A glutamate on a short helix, flanked by two histidines, marked the site on this target, the bacterial NADPH-dependent 7-cyano-7-deazaguanine reductase. Nearby ran a strand whose backbone was available for pairing. All the structures and outcomes that follow were predicted by computation, and none was measured.

The target sequence was: MPTSASDLKNLTKLGSKAAPSRTLEVFPNHAPGKLTVKLECTEFTCRCPLTGQPDYAVIDIYYVPDKFVVESKSLKLYLETFRDSGIFHEHLAVDIAGDFARFVKPLSVDVVVKFNVRGGIAIAAEYHWERAARKK

The starting design, an 80-residue minibinder, was: GSRAKAREILARLREADRRARQLAGDGRPVVIYVELKGRRMRFEIFDNPDLSDERRAAVYAYYREMIRLVAELMRELAAQ

Predicted complex (target, then binder):
């Protein structure tokens, strides 16, 4: 039997109310061969750095995992950290790629940020990061 | 006229690019796509993560201006 209702509340709270953080959690890559993973994030939002108004984007992340793959709940929480941040489009692609390099440590990652059309104009920023080759 | 406006926009684009590259130094390329009415323009800007936050923001301020100028140019050309 459960020991108490507080045990269940703690579990529910941890499971359903984990706070967003600028970290990416990973688990081991058990794929037997080389693969490319596509993560399509269709509900991204942040703030315009000039007006403070909400800004919306689709973010595509393509990476070639090495030892780790990103955990999807962690990615969702990570992207939510930008909701109230004023950030330039170009910064976003570079920052996300850098965080993948730091936490996921892939062989490569490409980040494409497509901001919602405004005044008939669509803007996208694309950034590629690749691990330096080991010559040994 | 329209041609004079386009030339003015291009001159401002070249100047903003020049100043941004001076500040960015050995930056890494970020590819920008701007699309209007089925036309697409592609250009590169440069980000240098080794810059202080203030200098990095200054570089991006120039590139944001370039993006707006590209959009203005595309609107000018589409009106012809």
């Amino acid at each position: 039997m459960p020991t108490s209702a507080s045990d269940l509340k703690n579990l529910t709270k941890l499971g359903s109310k984990a706070a967003p953080s600028r970290t990416l959690e990973v688990f081991p890559n058990h794929a037997p061969g080389k693969l490319t993973v596509k993560l399509e994030c269709t509900e991204f939002t942040c703030r315009c750095p000039l007006t403070g108004q909400p800004d919306y984007a689709v973010i595509d992340i393509y990476y070639v995992p090495d030892k780790f793959v990103v955990e999807s709940k962690s990615l969702k929480l990570y992207l939510e950290t930008f909701r109230d941040s004023g950030i330039f489009h170009e910064h976003l692609a570079v920052d996300i790629a850098g965080d993948f390099a730091r936490f996921v440590k892939p062989l490569s990652v490409d980040v494409v940020v497509k901001f919602n059309v405004r005044g008939g104009i669509a803007i996208a920023a694309e950034y590629h990061w690749e691990r330096a080759a080991r010559k040994k | 006229g329209s041609r004079a406006k386009a030339r003015e926009i291009l001159a401002r684009l070249r100047e903003a690019d020049r100043r941004a590259r001076q500040l960015a130094g050995d930056g890494r390329p970020v590819v920008i796509y701007v699309e209007l009415k089925g036309r697409r323009m592609r250009f590169e800007i440069f980000d240098n993560p080794d810059l202080s936050d203030e200098r990095r923001a200054a570089v991006y301020a120039y590139y944001r201006e370039m993006i707006r100028l590209v959009a203005e140019l595309m609107r000018e050309l589409a009106a012809q």

The binder's first strand paired with target residues Ala122 to Glu126. Its second strand and second helix met the target helix carrying that glutamate, Glu90.

The first mutant, Ala71Ile, changed an alanine in the binder's second helix that rested against target Ile121. Predicted affinity rose, and this became the working design. Isoleucine kept the same partner, probably covering its nonpolar surface more fully, although binder Leu36 eased away from target Gly120.

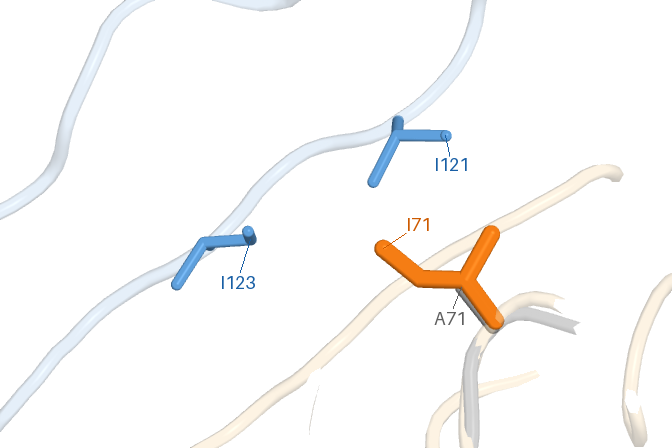
Ala71Ile near target Ile121 and Ile123, with the old binder laid onto the new pose, the old side chain gray, the new one orange and target residues blue. The close-ups each come from a single predicted structure, whose polar contacts are dashed; the text follows the consensus of the predictions, so the two can differ.

Val30Pro replaced a first-strand valine that lay against target Tyr127. The predicted loss was large, and valine stayed. The binder could not be placed reliably, plausibly because proline, with its constrained backbone and missing amide hydrogen, distorted the pairing strand.

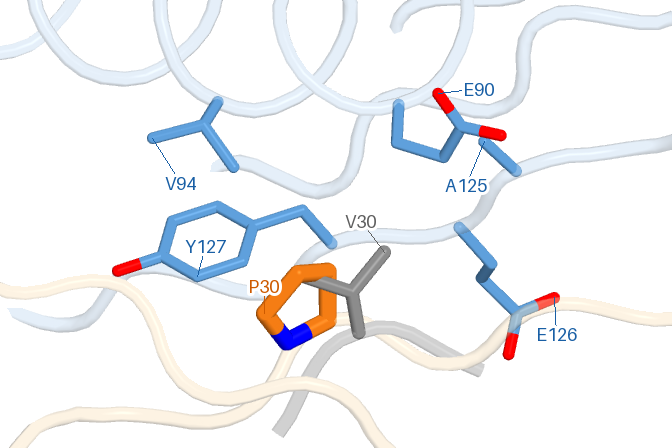
Val30Pro with target Glu90, Val94, Ala125, Glu126 and Tyr127.

Further along that strand, Glu35Gly removed the side chain from a residue whose backbone hydrogen-bonded to that of target Ala122. Predicted binding was about the same, and the substitution was not kept. Glycine made the same bond, suggesting that the glutamate side chain contributed little.

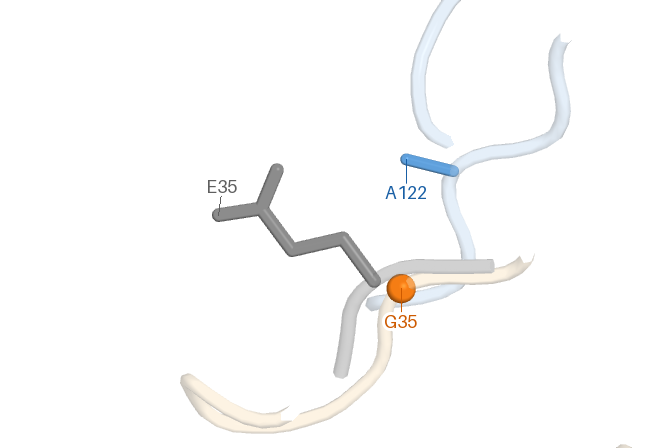
Glu35Gly beside target Ala122.

Val31Thr altered another first-strand residue, this one paired through its backbone with target Glu126. The prediction hardly moved, so the working design stood. The pairing persisted, and binder Asp47 gained contact with target His91. Threonine branches at its beta carbon as valine does, and presumably suited the strand equally well.

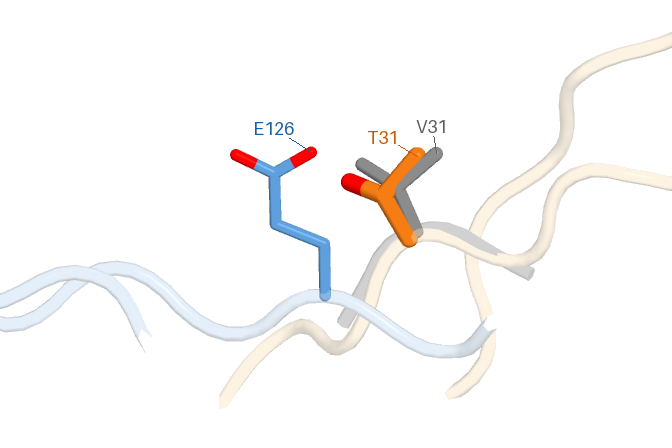
Val31Thr beside target Glu126.

Val31Thr+Asp47Val combined that substitution with one in the second strand, where the aspartate touched target Val94. The pair came out ahead in the prediction, and both were carried forward. Thr31 kept its backbone bond, while Val47 nestled against target Glu90, His91 and Val94. Binder Val30 also reached target Ala125, and binder Tyr60 target Phe88, though binder Arg56 lost its salt bridge to target Asp95. Since Val31Thr alone had been neutral, the gain probably came from Val47, which put a nonpolar group in place of a negative charge near an acidic target residue.

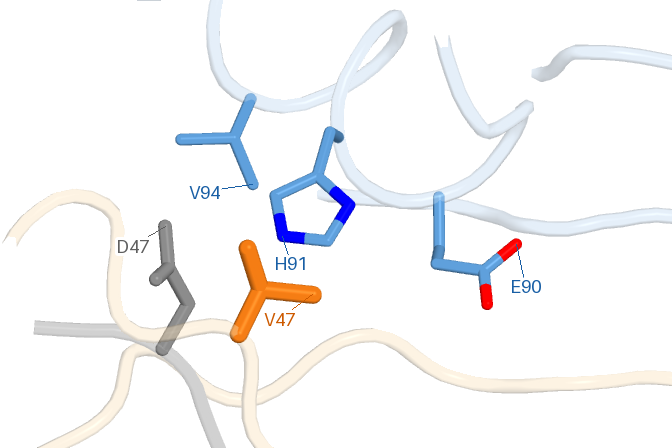
Asp47Val with target Glu90, His91 and Val94.

Ala57Glu introduced a charge in the second helix, where alanine had no consistent target contact. Predicted affinity stayed roughly level, and alanine was retained. The glutamate found no steady partner either, which may explain the indifference, although binder Arg56 lost touch with target His91.

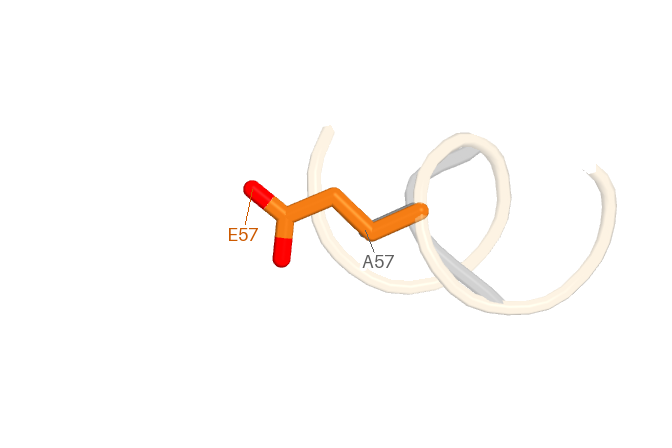
Ala57Glu, with no target residue close enough to be drawn.

Val30Glu changed the first-strand valine that now touched both Ala125 and Tyr127 of the target. Predicted binding was far weaker, and the mutant was dropped. No dependable bound arrangement emerged. Burying a charge is costly, and together with the proline result this suggested a need for a nonpolar residue comfortable in a strand.

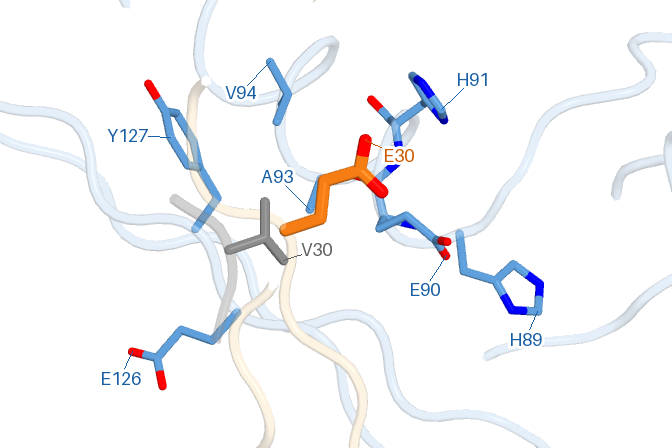
Val30Glu laid onto the earlier design's pose, with target residues including Glu90, Val94 and Tyr127.

Tyr63Phe took the hydroxyl off a second-helix tyrosine that had no lasting contact with the target. It came out behind in the prediction and was set aside. The phenylalanine only grazed target Glu90, and binder Arg56 left target His91. These contacts did not readily explain the loss.

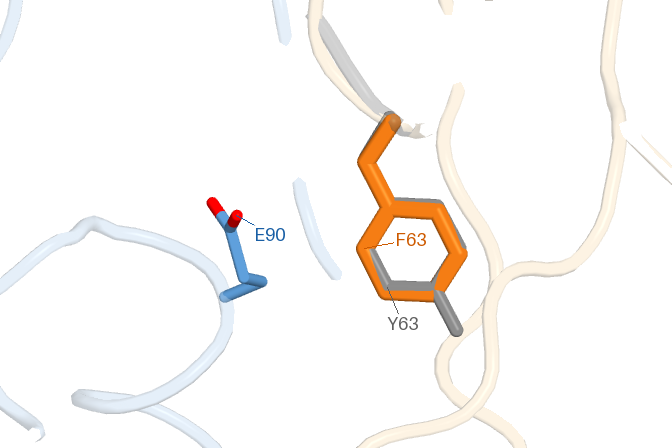
Tyr63Phe near target Glu90, with the old binder laid onto the new pose.

Thr31Tyr put an aromatic ring on the strand position paired with target Glu126. Predicted affinity fell, so threonine remained. The backbone bond survived, but binder Val30 lost target Ala125, and binder Val47 lost target Glu90 and His91. The bulky ring may have shifted a fit that the smaller valine and threonine both allowed.

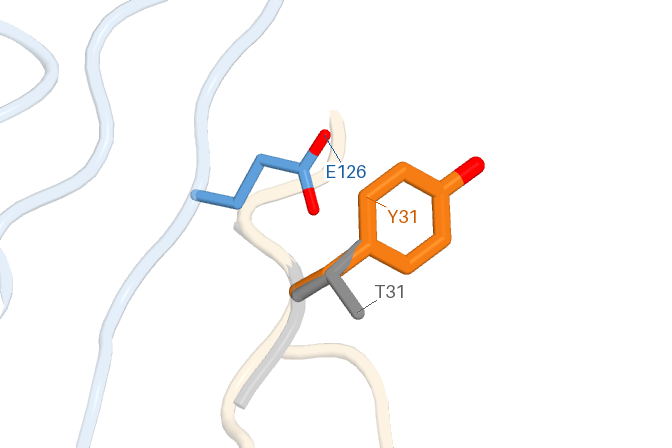
Thr31Tyr beside target Glu126.

Asp26Glu lengthened a binder loop residue that made no regular target contact. There was no appreciable predicted change, and it was not adopted. The glutamate likewise lacked a partner, probably being too distant to matter. Elsewhere, binder Arg64 formed a salt bridge with target Glu90, while binder Arg56 slipped off target His91.

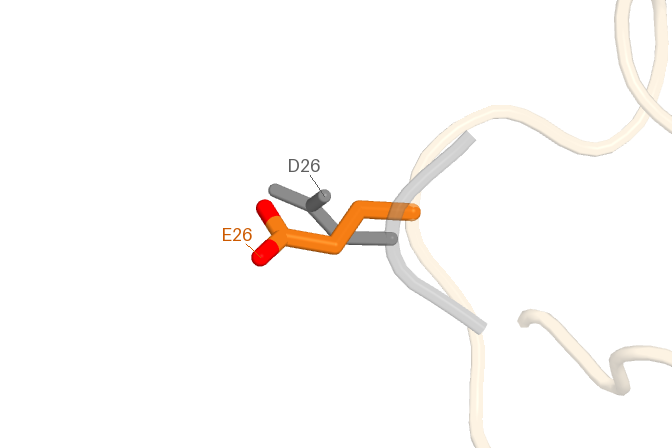
Asp26Glu, with no target residue within drawing distance.

Leu36Arg exchanged a first-strand leucine that only brushed the target loop from Gly119 to Ile121. The prediction was essentially a tie, and leucine stayed. Arginine leaned on target Ile121, but this peripheral position apparently accepted either side chain.

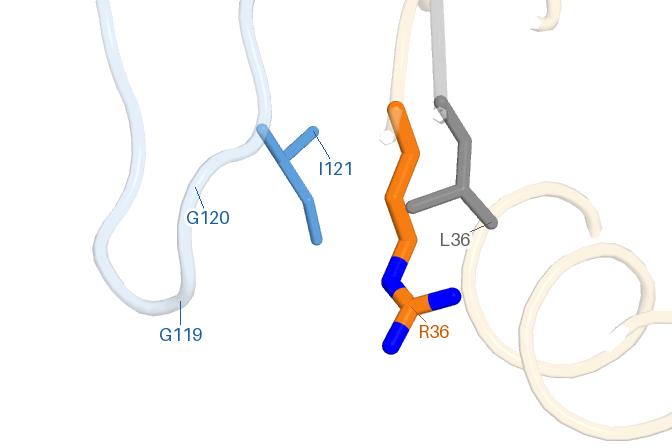
Leu36Arg with target Gly119, Gly120 and Ile121.

Val47Glu changed the second-strand valine that sat against target Glu90, His91 and Val94. It was expected to reduce affinity and was not kept. Glutamate held only the Val94 contact, and binder Val30, Tyr33 and Arg56 lost their packing against target Ala125, Glu126 and His91, respectively. Both acidic residues had now trailed valine here, consistent with repulsion from target Glu90.

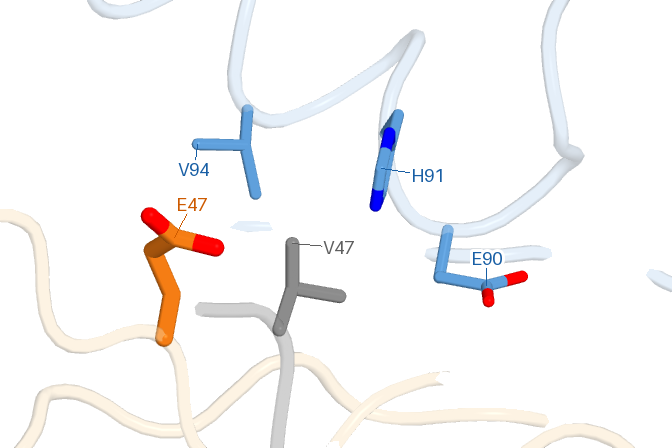
Val47Glu with target Glu90, His91 and Val94.

Val30Pro then appeared in the updated working design, where the valine contacted target Ala125 and Tyr127. Predicted affinity again fell steeply, leaving valine in place. As before, no trustworthy complex was modelled, so the substitutions adopted since then apparently could not compensate for proline in this strand.

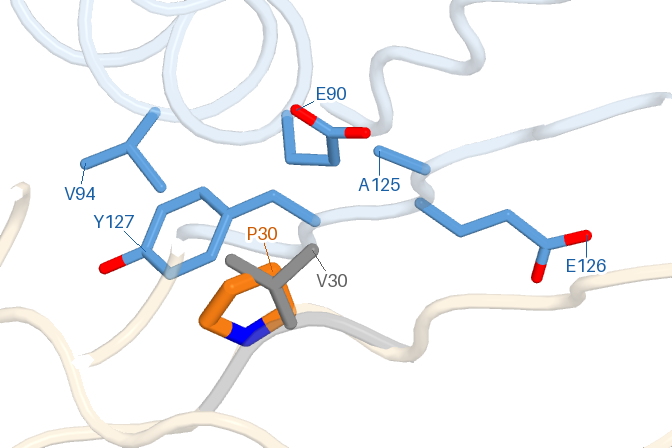
Val30Pro near target Ala125, Glu126 and Tyr127, along with target Glu90 and Val94.

Ile32Thr placed a smaller, polar side chain on the first strand, where isoleucine touched target Ala125. The result was a predicted loss, and isoleucine was retained. Threonine hydrogen-bonded to target Glu90 but gave up the Ala125 contact. The new bond probably did not repay the lost nonpolar packing.

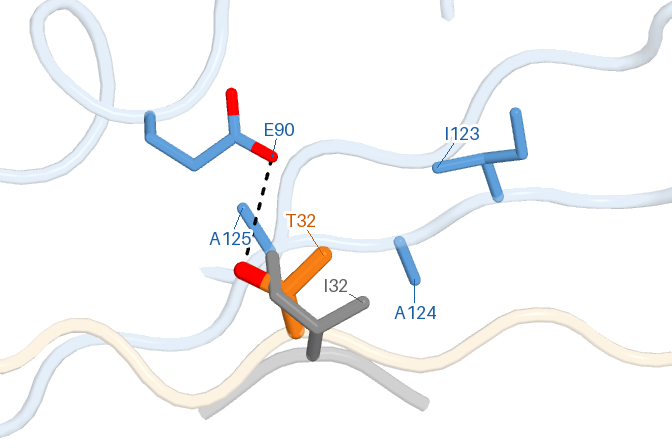
Ile32Thr with target Glu90, Ile123, Ala124 and Ala125.

Val34Ile+Glu35Pro changed neighbours in the first strand. The valine had lightly contacted target Ile121 and Ala122, and the glutamate had paired with the Ala122 backbone. This mutant finished far behind in the prediction and was discarded. Binder Ile34 reached target Ile123 and binder Arg64 formed a salt bridge with target Glu90, but Pro35 merely rested against target Ala122, with the backbone bond gone. Glycine had preserved that bond at no predicted cost, making proline the likelier cause, though neither substitution was tested alone.

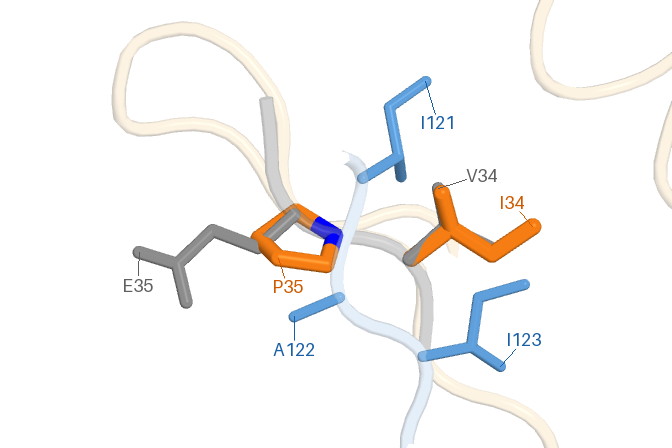
Val34Ile+Glu35Pro with target Ile121, Ala122 and Ile123.

Arg28Ile+Pro29Tyr altered the start of the first strand, where arginine lay against target Tyr127 and proline just skimmed it. Predicted binding was much weaker, and neither substitution was kept. Each new residue touched Tyr127 much as its predecessor had, so the contacts neither explained the loss nor singled out a culprit.

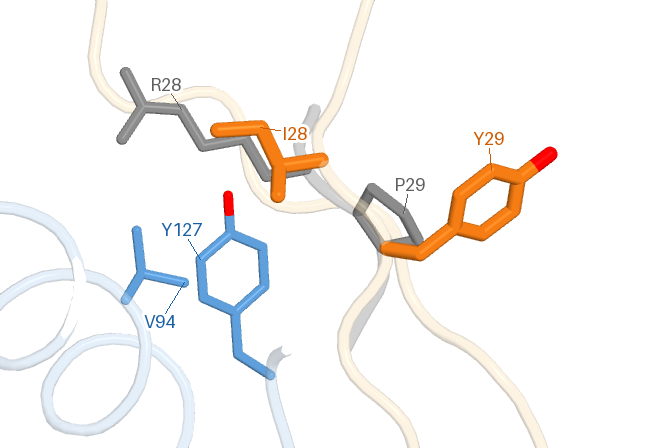
Arg28Ile+Pro29Tyr with target Val94 and Tyr127.

Tyr60Ser shortened a second-helix residue that pressed against target Phe88 and Glu90. It was expected to enhance affinity and joined the working design. Serine kept the Phe88 contact and hydrogen-bonded to target Glu90 and His91. A hydroxyl close to the backbone probably met these polar residues more easily than one at the tip of a large ring.

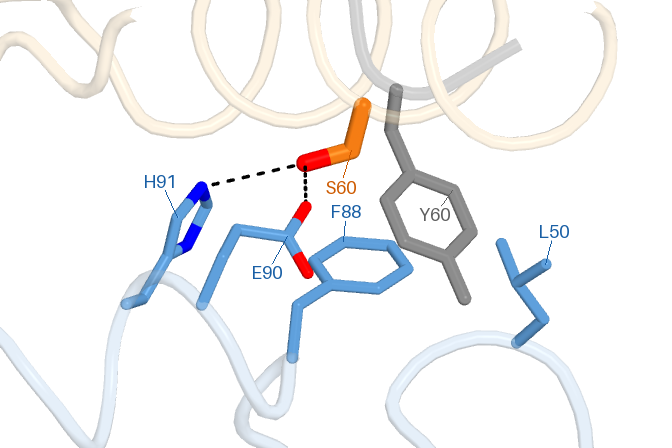
Tyr60Ser with target Leu50, Phe88, Glu90 and His91.

The best design overall thus carried Val31Thr+Asp47Val+Tyr60Ser+Ala71Ile. Its predicted binding was far stronger than that of the starting design, and its interface was modelled with confidence.

Its sequence was: GSRAKAREILARLREADRRARQLAGDGRPVTIYVELKGRRMRFEIFVNPDLSDERRAAVSAYYREMIRLVIELMRELAAQ

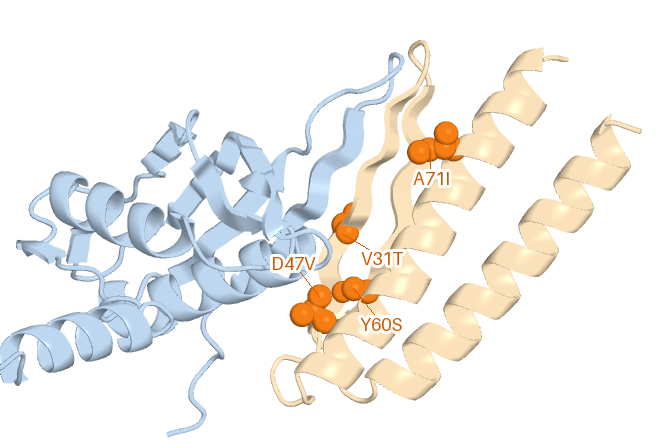
The whole final complex, with the target pale blue, the binder pale orange and the side chains that differ from the start as orange spheres.

Taken together, the predictions favored an unbroken binder strand, with positions 31, 33 and 35 paired to the backbone of target Glu126, Ala124 and Ala122. Binder position 31 did best with a small branched residue, whereas 35 needed no side chain. Branched nonpolar residues were preferred at 30 and 32, against target Ala125 and, for 30, Tyr127. So were valine at 47, against the target helix, and isoleucine at 71, against target Ile121. At binder position 60, they favored a small hydrogen-bonding side chain for target Glu90 and His91.

They disfavored proline within the pairing stretch of the binder's strand, acidic residues at 30 or 47, a bulky ring at 31 and a polar residue at 32. For less evident reasons, they also favored leaving binder Tyr63 and the Arg28 and Pro29 pair as they were.